Biochemist: The target is an LprI-like N-terminal domain-containing protein from Acidobacteriota, of the lysozyme inhibitor family.

Target sequence: MKLAALFLILFATAAGSSLRQDTQKPDPCAKALSQADMNDCWGREYKAADATLNQVYRQLVSKLDDQEKAQLKEAESAWLKYRDANCEFVADQYKGGTMRPMAHAICLTDMTKNRTAELRIQIEERDR

Starting nanobody: EVQLVESGGGLVQAGGSLRLSCVASGIKLGTRHIAWYRQPPGNERDWVATIGPEETKSADSVKGRFTVSRDNAKNTLYLQMNSLEPEDTATYYCWDFRSRIWGQGTLVTVSS

Modelled complex:
Amino acid sequence: MKLAALFLILFATAAGSSLRQDTQKPDPCAKALSQADMNDCWGREYKAADATLNQVYRQLVSKLDDQEKAQLKEAESAWLKYRDANCEFVADQYKGGTMRPMAHAICLTDMTKNRTAELRIQIEERDR
Amino acid sequence: EVQLVESGGGLVQAGGSLRLSCVASGIKLGTRHIAWYRQPPGNERDWVATIGPEETKSADSVKGRFTVSRDNAKNTLYLQMNSLEPEDTATYYCWDFRSRIWGQGTLVTVSS
């Protein structure tokens, strides 16, 4: 008389989108194991970051009129003073210790890379 | 969220041994460089030992006495401290190089 239909329910659970982990920056000093090696590596990283900032700063200046150049120079001068003062404050948690140079260079590197990114945004705005 | 939690500190007689643990969450230790640092009372935080994915290195002041190792299944870093001296008295911290996160520290006191 009546046979009930059998269920084939394939539950495709929605694979949770893999939680997107924000990509962390590579550790450029991953092979530096001792404190001395870490200090040296981060010192070089800072020098490279500072050189890149100066290159990007000059690129931005090349797109500016005289009033804009003066405004940027004032802003950058203030930012440099802030960077230096802030990283002395951060590094002085470790004053007198062998870790201080590493902590100082990491702070300088991070702030300098962030500033470079801000200046690149200004370049992009002017290229539109 | 990255967290590092140290434990295993305590009071020990000179010549004794302790094993410190650093349990990590939010990272996988097998892919990281993690270090032990120590801060003696009233003094600076100094490097003790580093473990990377394939290698380890220790400060000269502790070589032959301290061994760093890890258990990836437990996501835990260890510091085995042998032949302890009063000069080893300090708060011991673990530190993740990439995230720059410190643990809260665990105090080791070595009495003479």

Structural biologist: Structures and binding changes here are all computed, not measured, and reflect how a prediction rates each variant's interface.

Biochemist: Numbering each chain sequentially, what do H33K in the nanobody's CDR1 and E54D in CDR2 do?

Structural biologist: The starting design has no reliable pose, so neither old residue has definable contacts. Predicted binding improves greatly, and this mutant becomes the parent. Lys33 forms a salt bridge with target Asp27, hydrogen-bonds to the backbone of Cys29 and Ala32, and lies against Ala30 and Leu33. Asp54 makes no lasting contact. Lysine's long, charged arm seems suited to this target loop, though the substitutions are not separated.

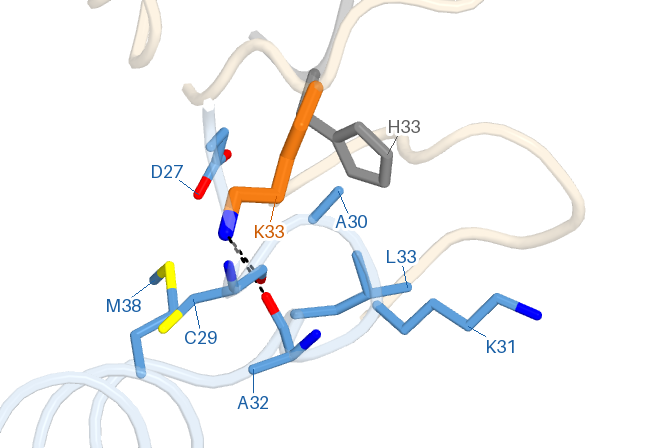
H33K near target Asp27, Cys29, Ala32 and Leu33, with the old side chain gray, the new one orange and target residues blue. Only one of the repeated predictions is pictured each time, with dashes for its possible hydrogen bonds; the description keeps to bonds found in a majority of the models.

Biochemist: What about K33M with W95F in CDR3?

Structural biologist: Lys33 holds that polar network, and Trp95 rests on target Met99. Predicted binding is reduced. Met33 touches target Ala30, Leu33 and Met38 but cannot supply the polar bonds, while the smaller Phe95 loses Met99. Either loss could matter.

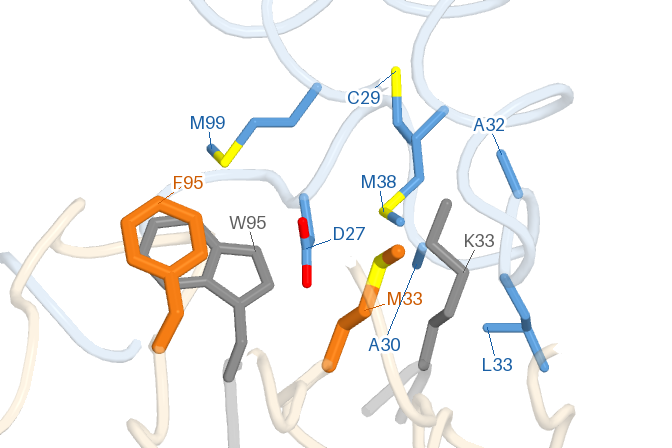
K33M and W95F with target Asp27, Leu33, Met38 and Met99.

Biochemist: And G52E, in CDR2?

Structural biologist: Gly52 only grazes target Leu33. Predicted binding falls sharply. Glu52 merely brushes target Ala30, Lys31 and Leu33, and binder Lys33 loses its packing on Leu33. Despite new contacts elsewhere, a side chain here may crowd the loop.

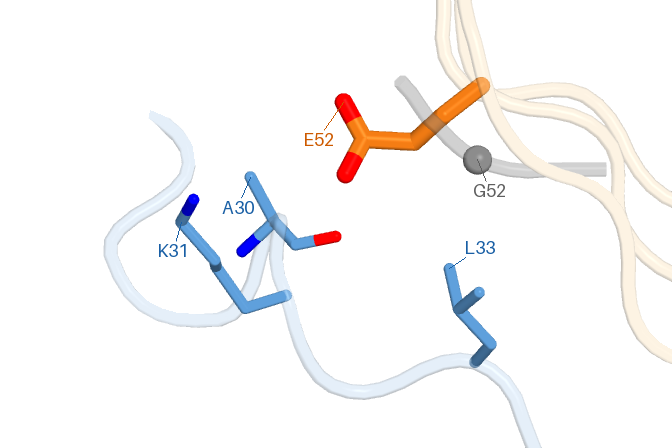
G52E beside target Ala30, Lys31 and Leu33.

Biochemist: How does F97W in CDR3 fare?

Structural biologist: Phe97 sits against target Met38 and Met102. The mutant shows a large reduction in predicted binding. Trp97 leaves both methionines and only skims target Asp27, Trp42 and Ile106, apparently giving up hydrophobic packing for little return.

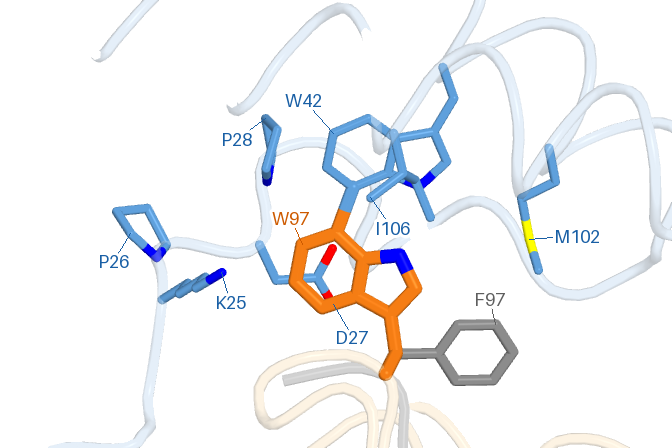
F97W among target Asp27, Trp42, Met102 and Ile106.

Biochemist: What happens with G26D in CDR1?

Structural biologist: Gly26 has no consistent target contact. Predicted binding is essentially unchanged, and the parent stays. Asp26 finds no partner either, which probably explains the tolerance, although binder Trp95 slips off target Met99.

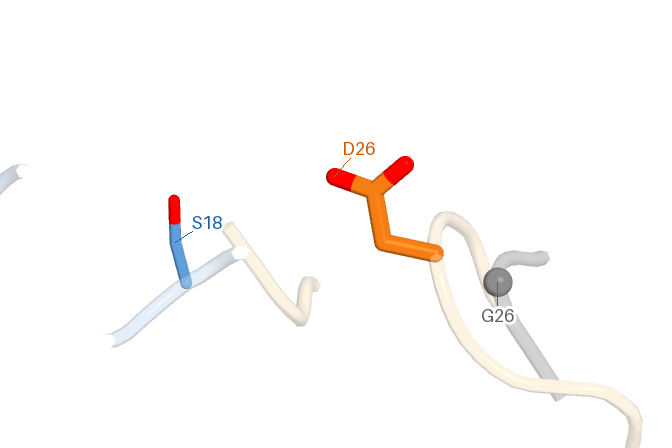
G26D with target Ser18.

Biochemist: And T50W in CDR2?

Structural biologist: Thr50 packs against target Leu33 and hydrogen-bonds to its backbone. Predicted binding is much reduced. Trp50 keeps both interactions, but binder Lys33 loses target Asp27 and Leu33, and framework Tyr37 loses its packing on target Gln35. The bulky ring probably displaces its neighbours.

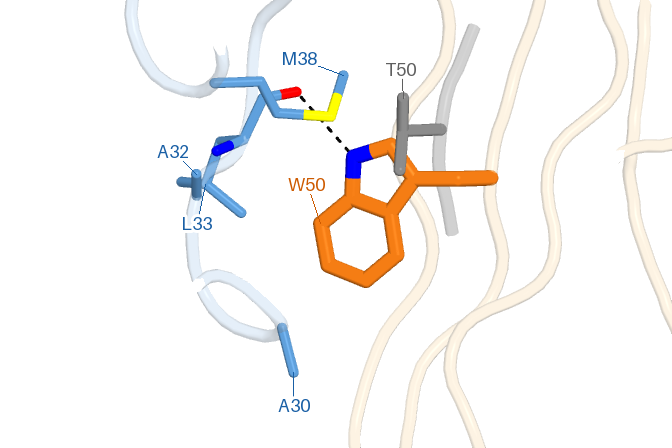
T50W near target Ala32, Leu33 and Met38.

Biochemist: Suppose T56M in CDR2 is paired with R98F in CDR3?

Structural biologist: Thr56 lightly touches target Leu33. Arg98 hydrogen-bonds to the backbone of target Lys25, partly through its own backbone. The pair reduces predicted binding. Met56 remains peripheral, while Phe98 trades those bonds for packing on Lys25, plausibly a poor exchange.

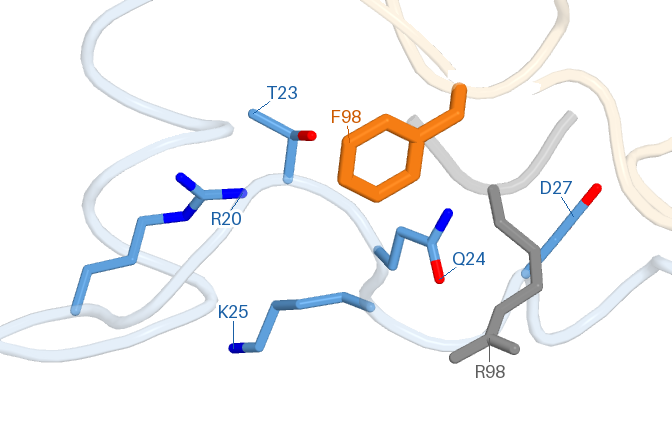
R98F with target Gln24, Lys25 and Asp27.

Biochemist: What does S99V do in CDR3?

Structural biologist: Ser99 hardly reaches target Thr23. Predicted binding improves, making this the new parent. Val99 packs against target Gln24, and framework Glu44 gains target Lys95, though binder Arg100 leaves target Ile106. The branched, nonpolar side chain probably fits this loop more snugly.

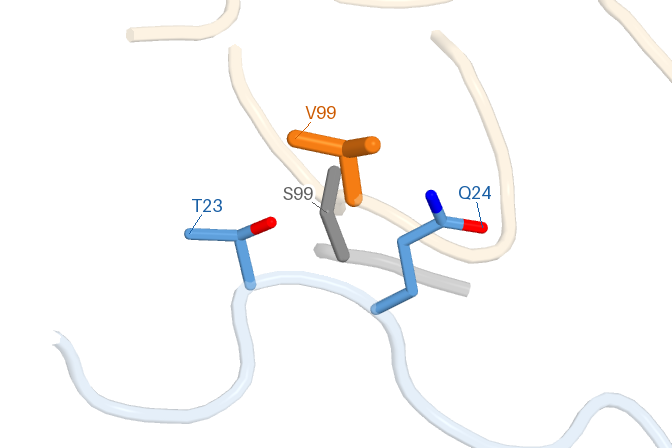
S99V beside target Thr23 and Gln24.

Biochemist: How about R32L in CDR1 with R98A?

Structural biologist: Arg32 hydrogen-bonds to target Gln24, and Arg98 to target Lys25. Here predicted binding declines. Leu32 has no stable contact, Ala98 keeps only the backbone-to-backbone bond, and binder Glu44 loses target Lys95. Fewer polar links may be responsible, but neither substitution is isolated.

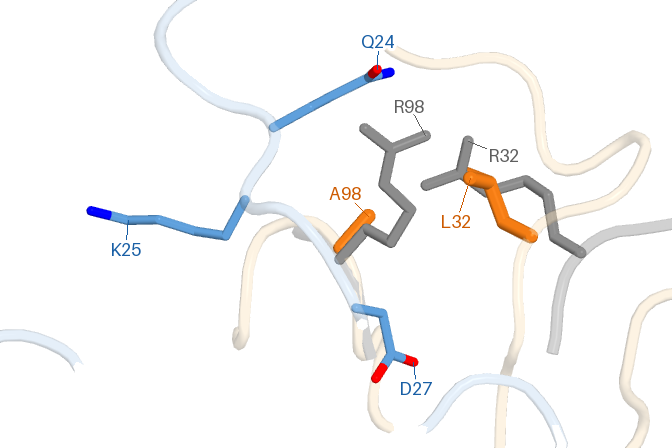
R98A and R32L with target Gln24, Lys25 and Asp27.

Biochemist: And E55Y in CDR2 with R100K in CDR3?

Structural biologist: Glu55 leans on target Leu33, while Arg100 lies along target Lys25 and forms a salt bridge with Asp110. Predicted binding drops steeply, and no credible pose remains. Lysine keeps the charge without arginine's broad hydrogen-bonding head, but tyrosine's bulk could equally be the cause.

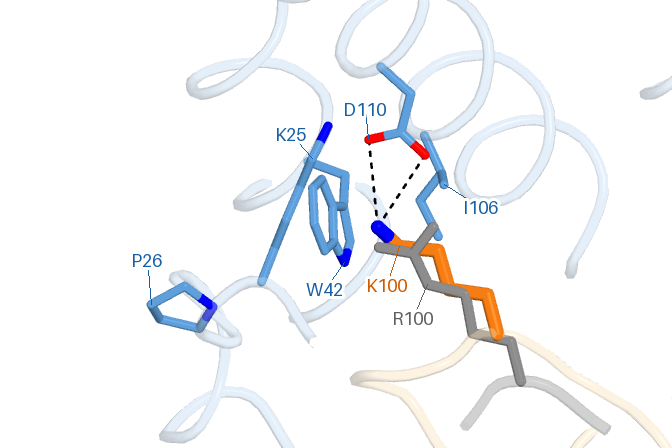
R100K near target Lys25, Ile106 and Asp110.

Biochemist: What follows from V99P?

Structural biologist: Val99 contacts target Gln24. With proline, predicted binding is reduced. The pose shifts, putting Pro99 against target Asp22 and Thr23. Binder Arg32 loses its bond to Gln24, and Arg98 its backbone pairing with target Lys25. Proline's rigid ring may distort CDR3.

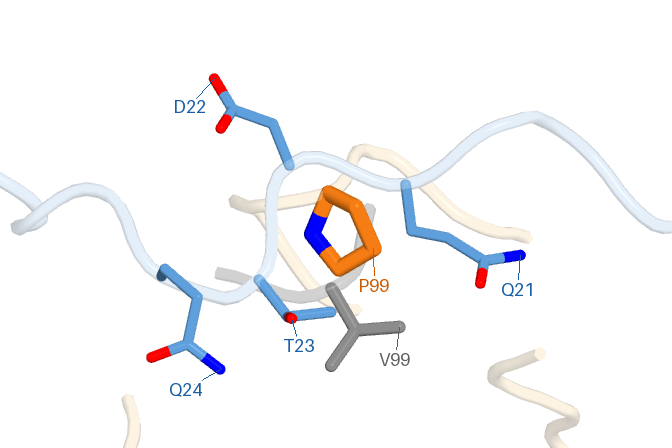
V99P with target Asp22, Thr23 and Gln24.

Biochemist: What about R32T with V99S?

Structural biologist: Both old residues engage target Gln24. Predicted binding weakens. Thr32 makes no steady contact, and Ser99 just grazes target Thr23. This fits the earlier advantage of valine, though losing arginine may contribute.

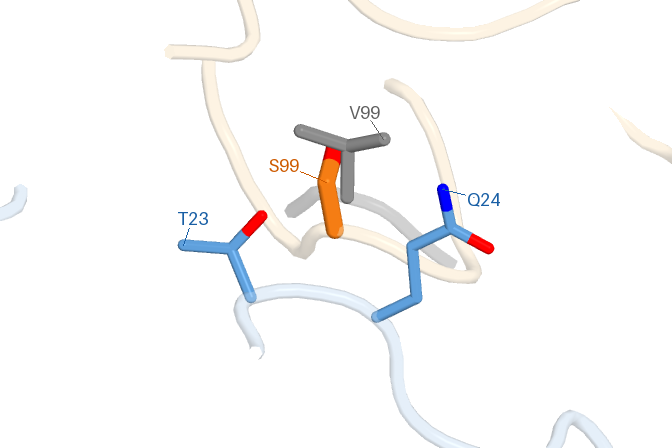
V99S beside target Thr23 and Gln24.

Biochemist: And G52K together with R98L?

Structural biologist: Gly52 sits at the edge of target Leu33, and Arg98 bonds to target Lys25. The reduction in predicted binding is large, with no dependable pose to inspect. Crowding at binder position 52 would agree with G52E, but Leu98 may share the blame.

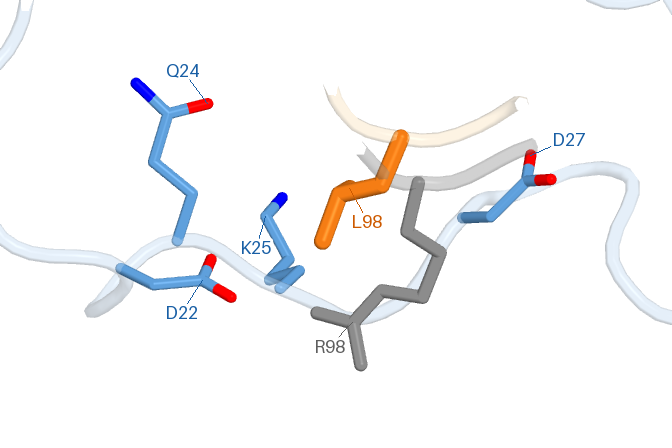
R98L near target Gln24, Lys25 and Asp27.

Biochemist: How does T50I behave?

Structural biologist: Thr50 offers target Leu33 both packing and a hydrogen bond. Predicted binding is strongly reduced. Ile50 touches target Leu33 and Met38 but loses the bond. As with tryptophan, binder Tyr37 stops packing on target Gln35, so small size may matter alongside polarity.

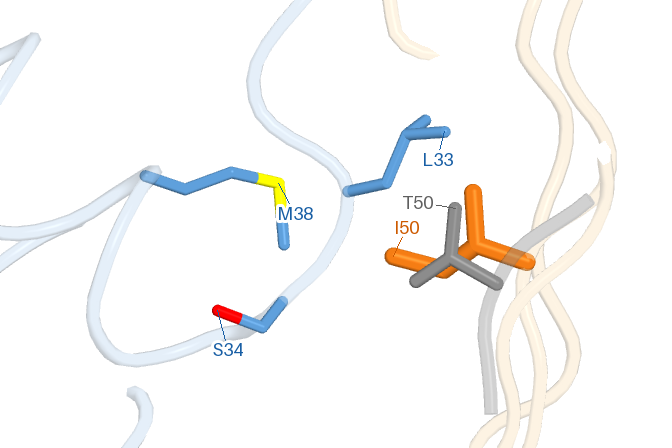
T50I with target Leu33, Ser34 and Met38.

Biochemist: And R98Q alone?

Structural biologist: Arg98 is the partner of target Lys25. Predicted binding holds about level, and the parent is kept. Gln98 retains the backbone-to-backbone bond, suggesting that arginine's charge and additional hydrogen bond are dispensable.

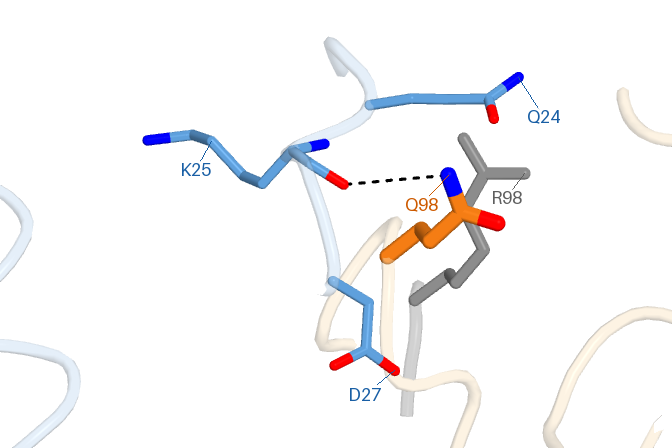
R98Q with target Gln24, Lys25 and Asp27.

Biochemist: What if R32L accompanies F97W?

Structural biologist: Arg32 bonds to target Gln24, and Phe97 contacts target Met38 and Met102. Predicted binding is roughly unchanged, so neither is carried forward. Leu32 loses its partner, but Trp97 now hydrogen-bonds to target Asp27 and packs against Lys25, Asp27, Pro28 and Trp42. Binder Trp47 also gains target Leu33. These gains may offset the losses, including Arg98's backbone pairing. Tryptophan's effect seems to depend on context, since this mutant has both Leu32 and Val99, unlike the earlier one.

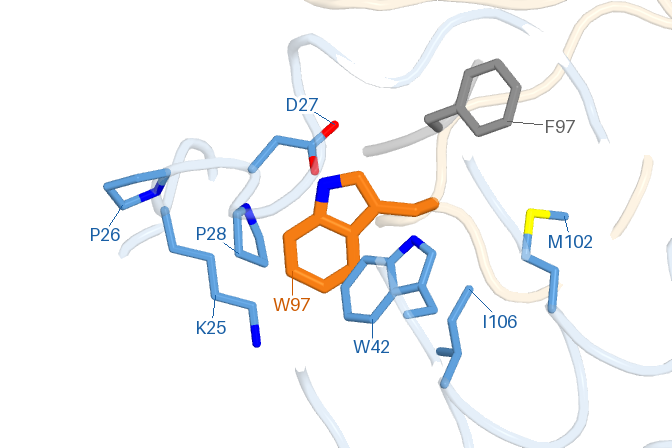
F97W among target Lys25, Asp27, Pro28 and Trp42.

Biochemist: What about K33Y with R100H?

Structural biologist: Lys33 and Arg100 form salt bridges with target Asp27 and Asp110, respectively. Predicted binding suffers heavily, leaving no trustworthy pose. Neither replacement is reliably positive, so both charge pairs are presumably lost.

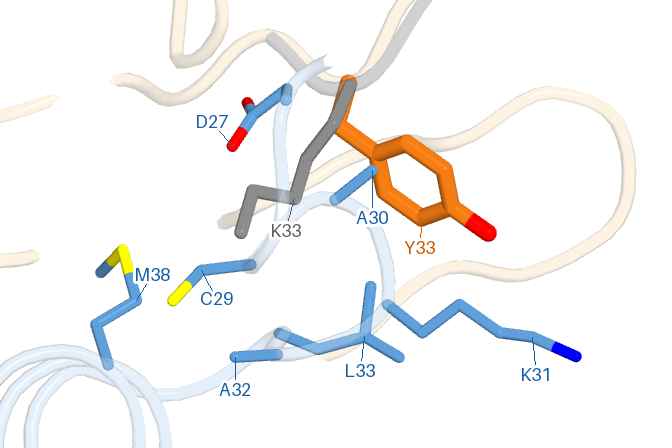
K33Y near target Asp27, Cys29, Ala32 and Leu33.

Biochemist: And I27F in CDR1 with R98Y?

Structural biologist: Ile27 brushes target Gln24, and Arg98 bonds to target Lys25. This combination lowers predicted binding. Phe27 has no persistent contact. Tyr98 keeps the backbone pairing and packs against target Gln24, Lys25 and Pro26, but binder Arg32 loses Gln24. Either ring might disturb that corner.

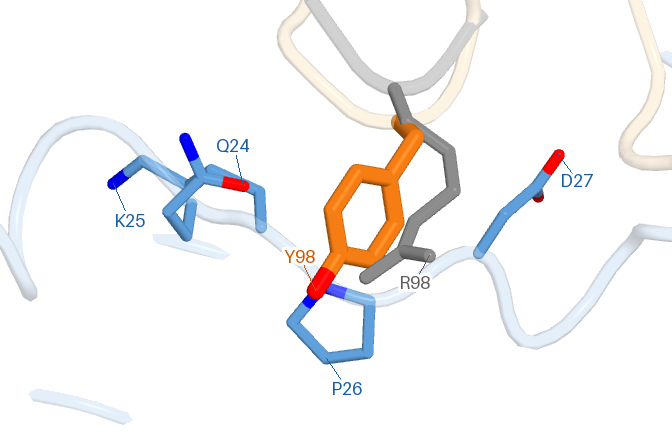
R98Y with target Gln24, Lys25 and Pro26.

Biochemist: What does K33G do?

Structural biologist: Lys33 links target Asp27 with the loop from Cys29 to Leu33. Predicted binding is greatly reduced. Gly33 scarcely touches target Ala30, and binder Arg32 and Arg98 also lose hydrogen bonds. As a lone substitution, it supports the lysine's role as an anchor.

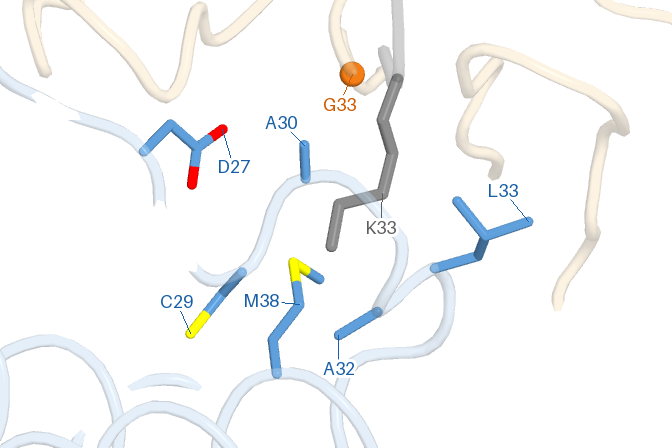
K33G with target Asp27, Cys29, Ala30 and Leu33.

Biochemist: Which design comes out best overall?

Structural biologist: The one carrying H33K, E54D and S99V. Its predicted binding is greatly improved over the start, with moderate confidence in the interface.

Final nanobody: EVQLVESGGGLVQAGGSLRLSCVASGIKLGTRKIAWYRQPPGNERDWVATIGPDETKSADSVKGRFTVSRDNAKNTLYLQMNSLEPEDTATYYCWDFRVRIWGQGTLVTVSS

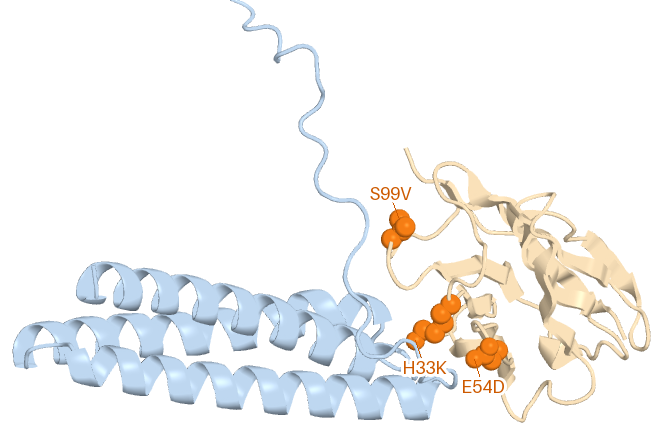
The final complex, with the target pale blue, the binder pale orange and side chains that differ from the start as orange spheres.

Biochemist: What does this target want from a binder?

Structural biologist: The predictions favor lysine at binder position 33, reaching target Asp27 and the nearby backbone. Around target Leu33, they favor a small, polar Thr50 and no side chain at binder position 52.

In CDR3, they favor Phe97 against target Met38 and Met102, and a compact, nonpolar Val99 against target Gln24. Binder position 98 pairs with target Lys25 through its backbone and accepts arginine or glutamine. Arg100 facing target Asp110 looks worth keeping, though it never changes alone. Binder Tyr37, Trp47, Trp95 and Trp102 add aromatic packing around target Gln35, Tyr94 and Met99.

The predictions argue against removing Lys33, enlarging the binder's residues 50 or 52, or putting proline at 99. Mutants with hydrophobic residues at 98 also show reduced predicted binding, though each carries a second substitution.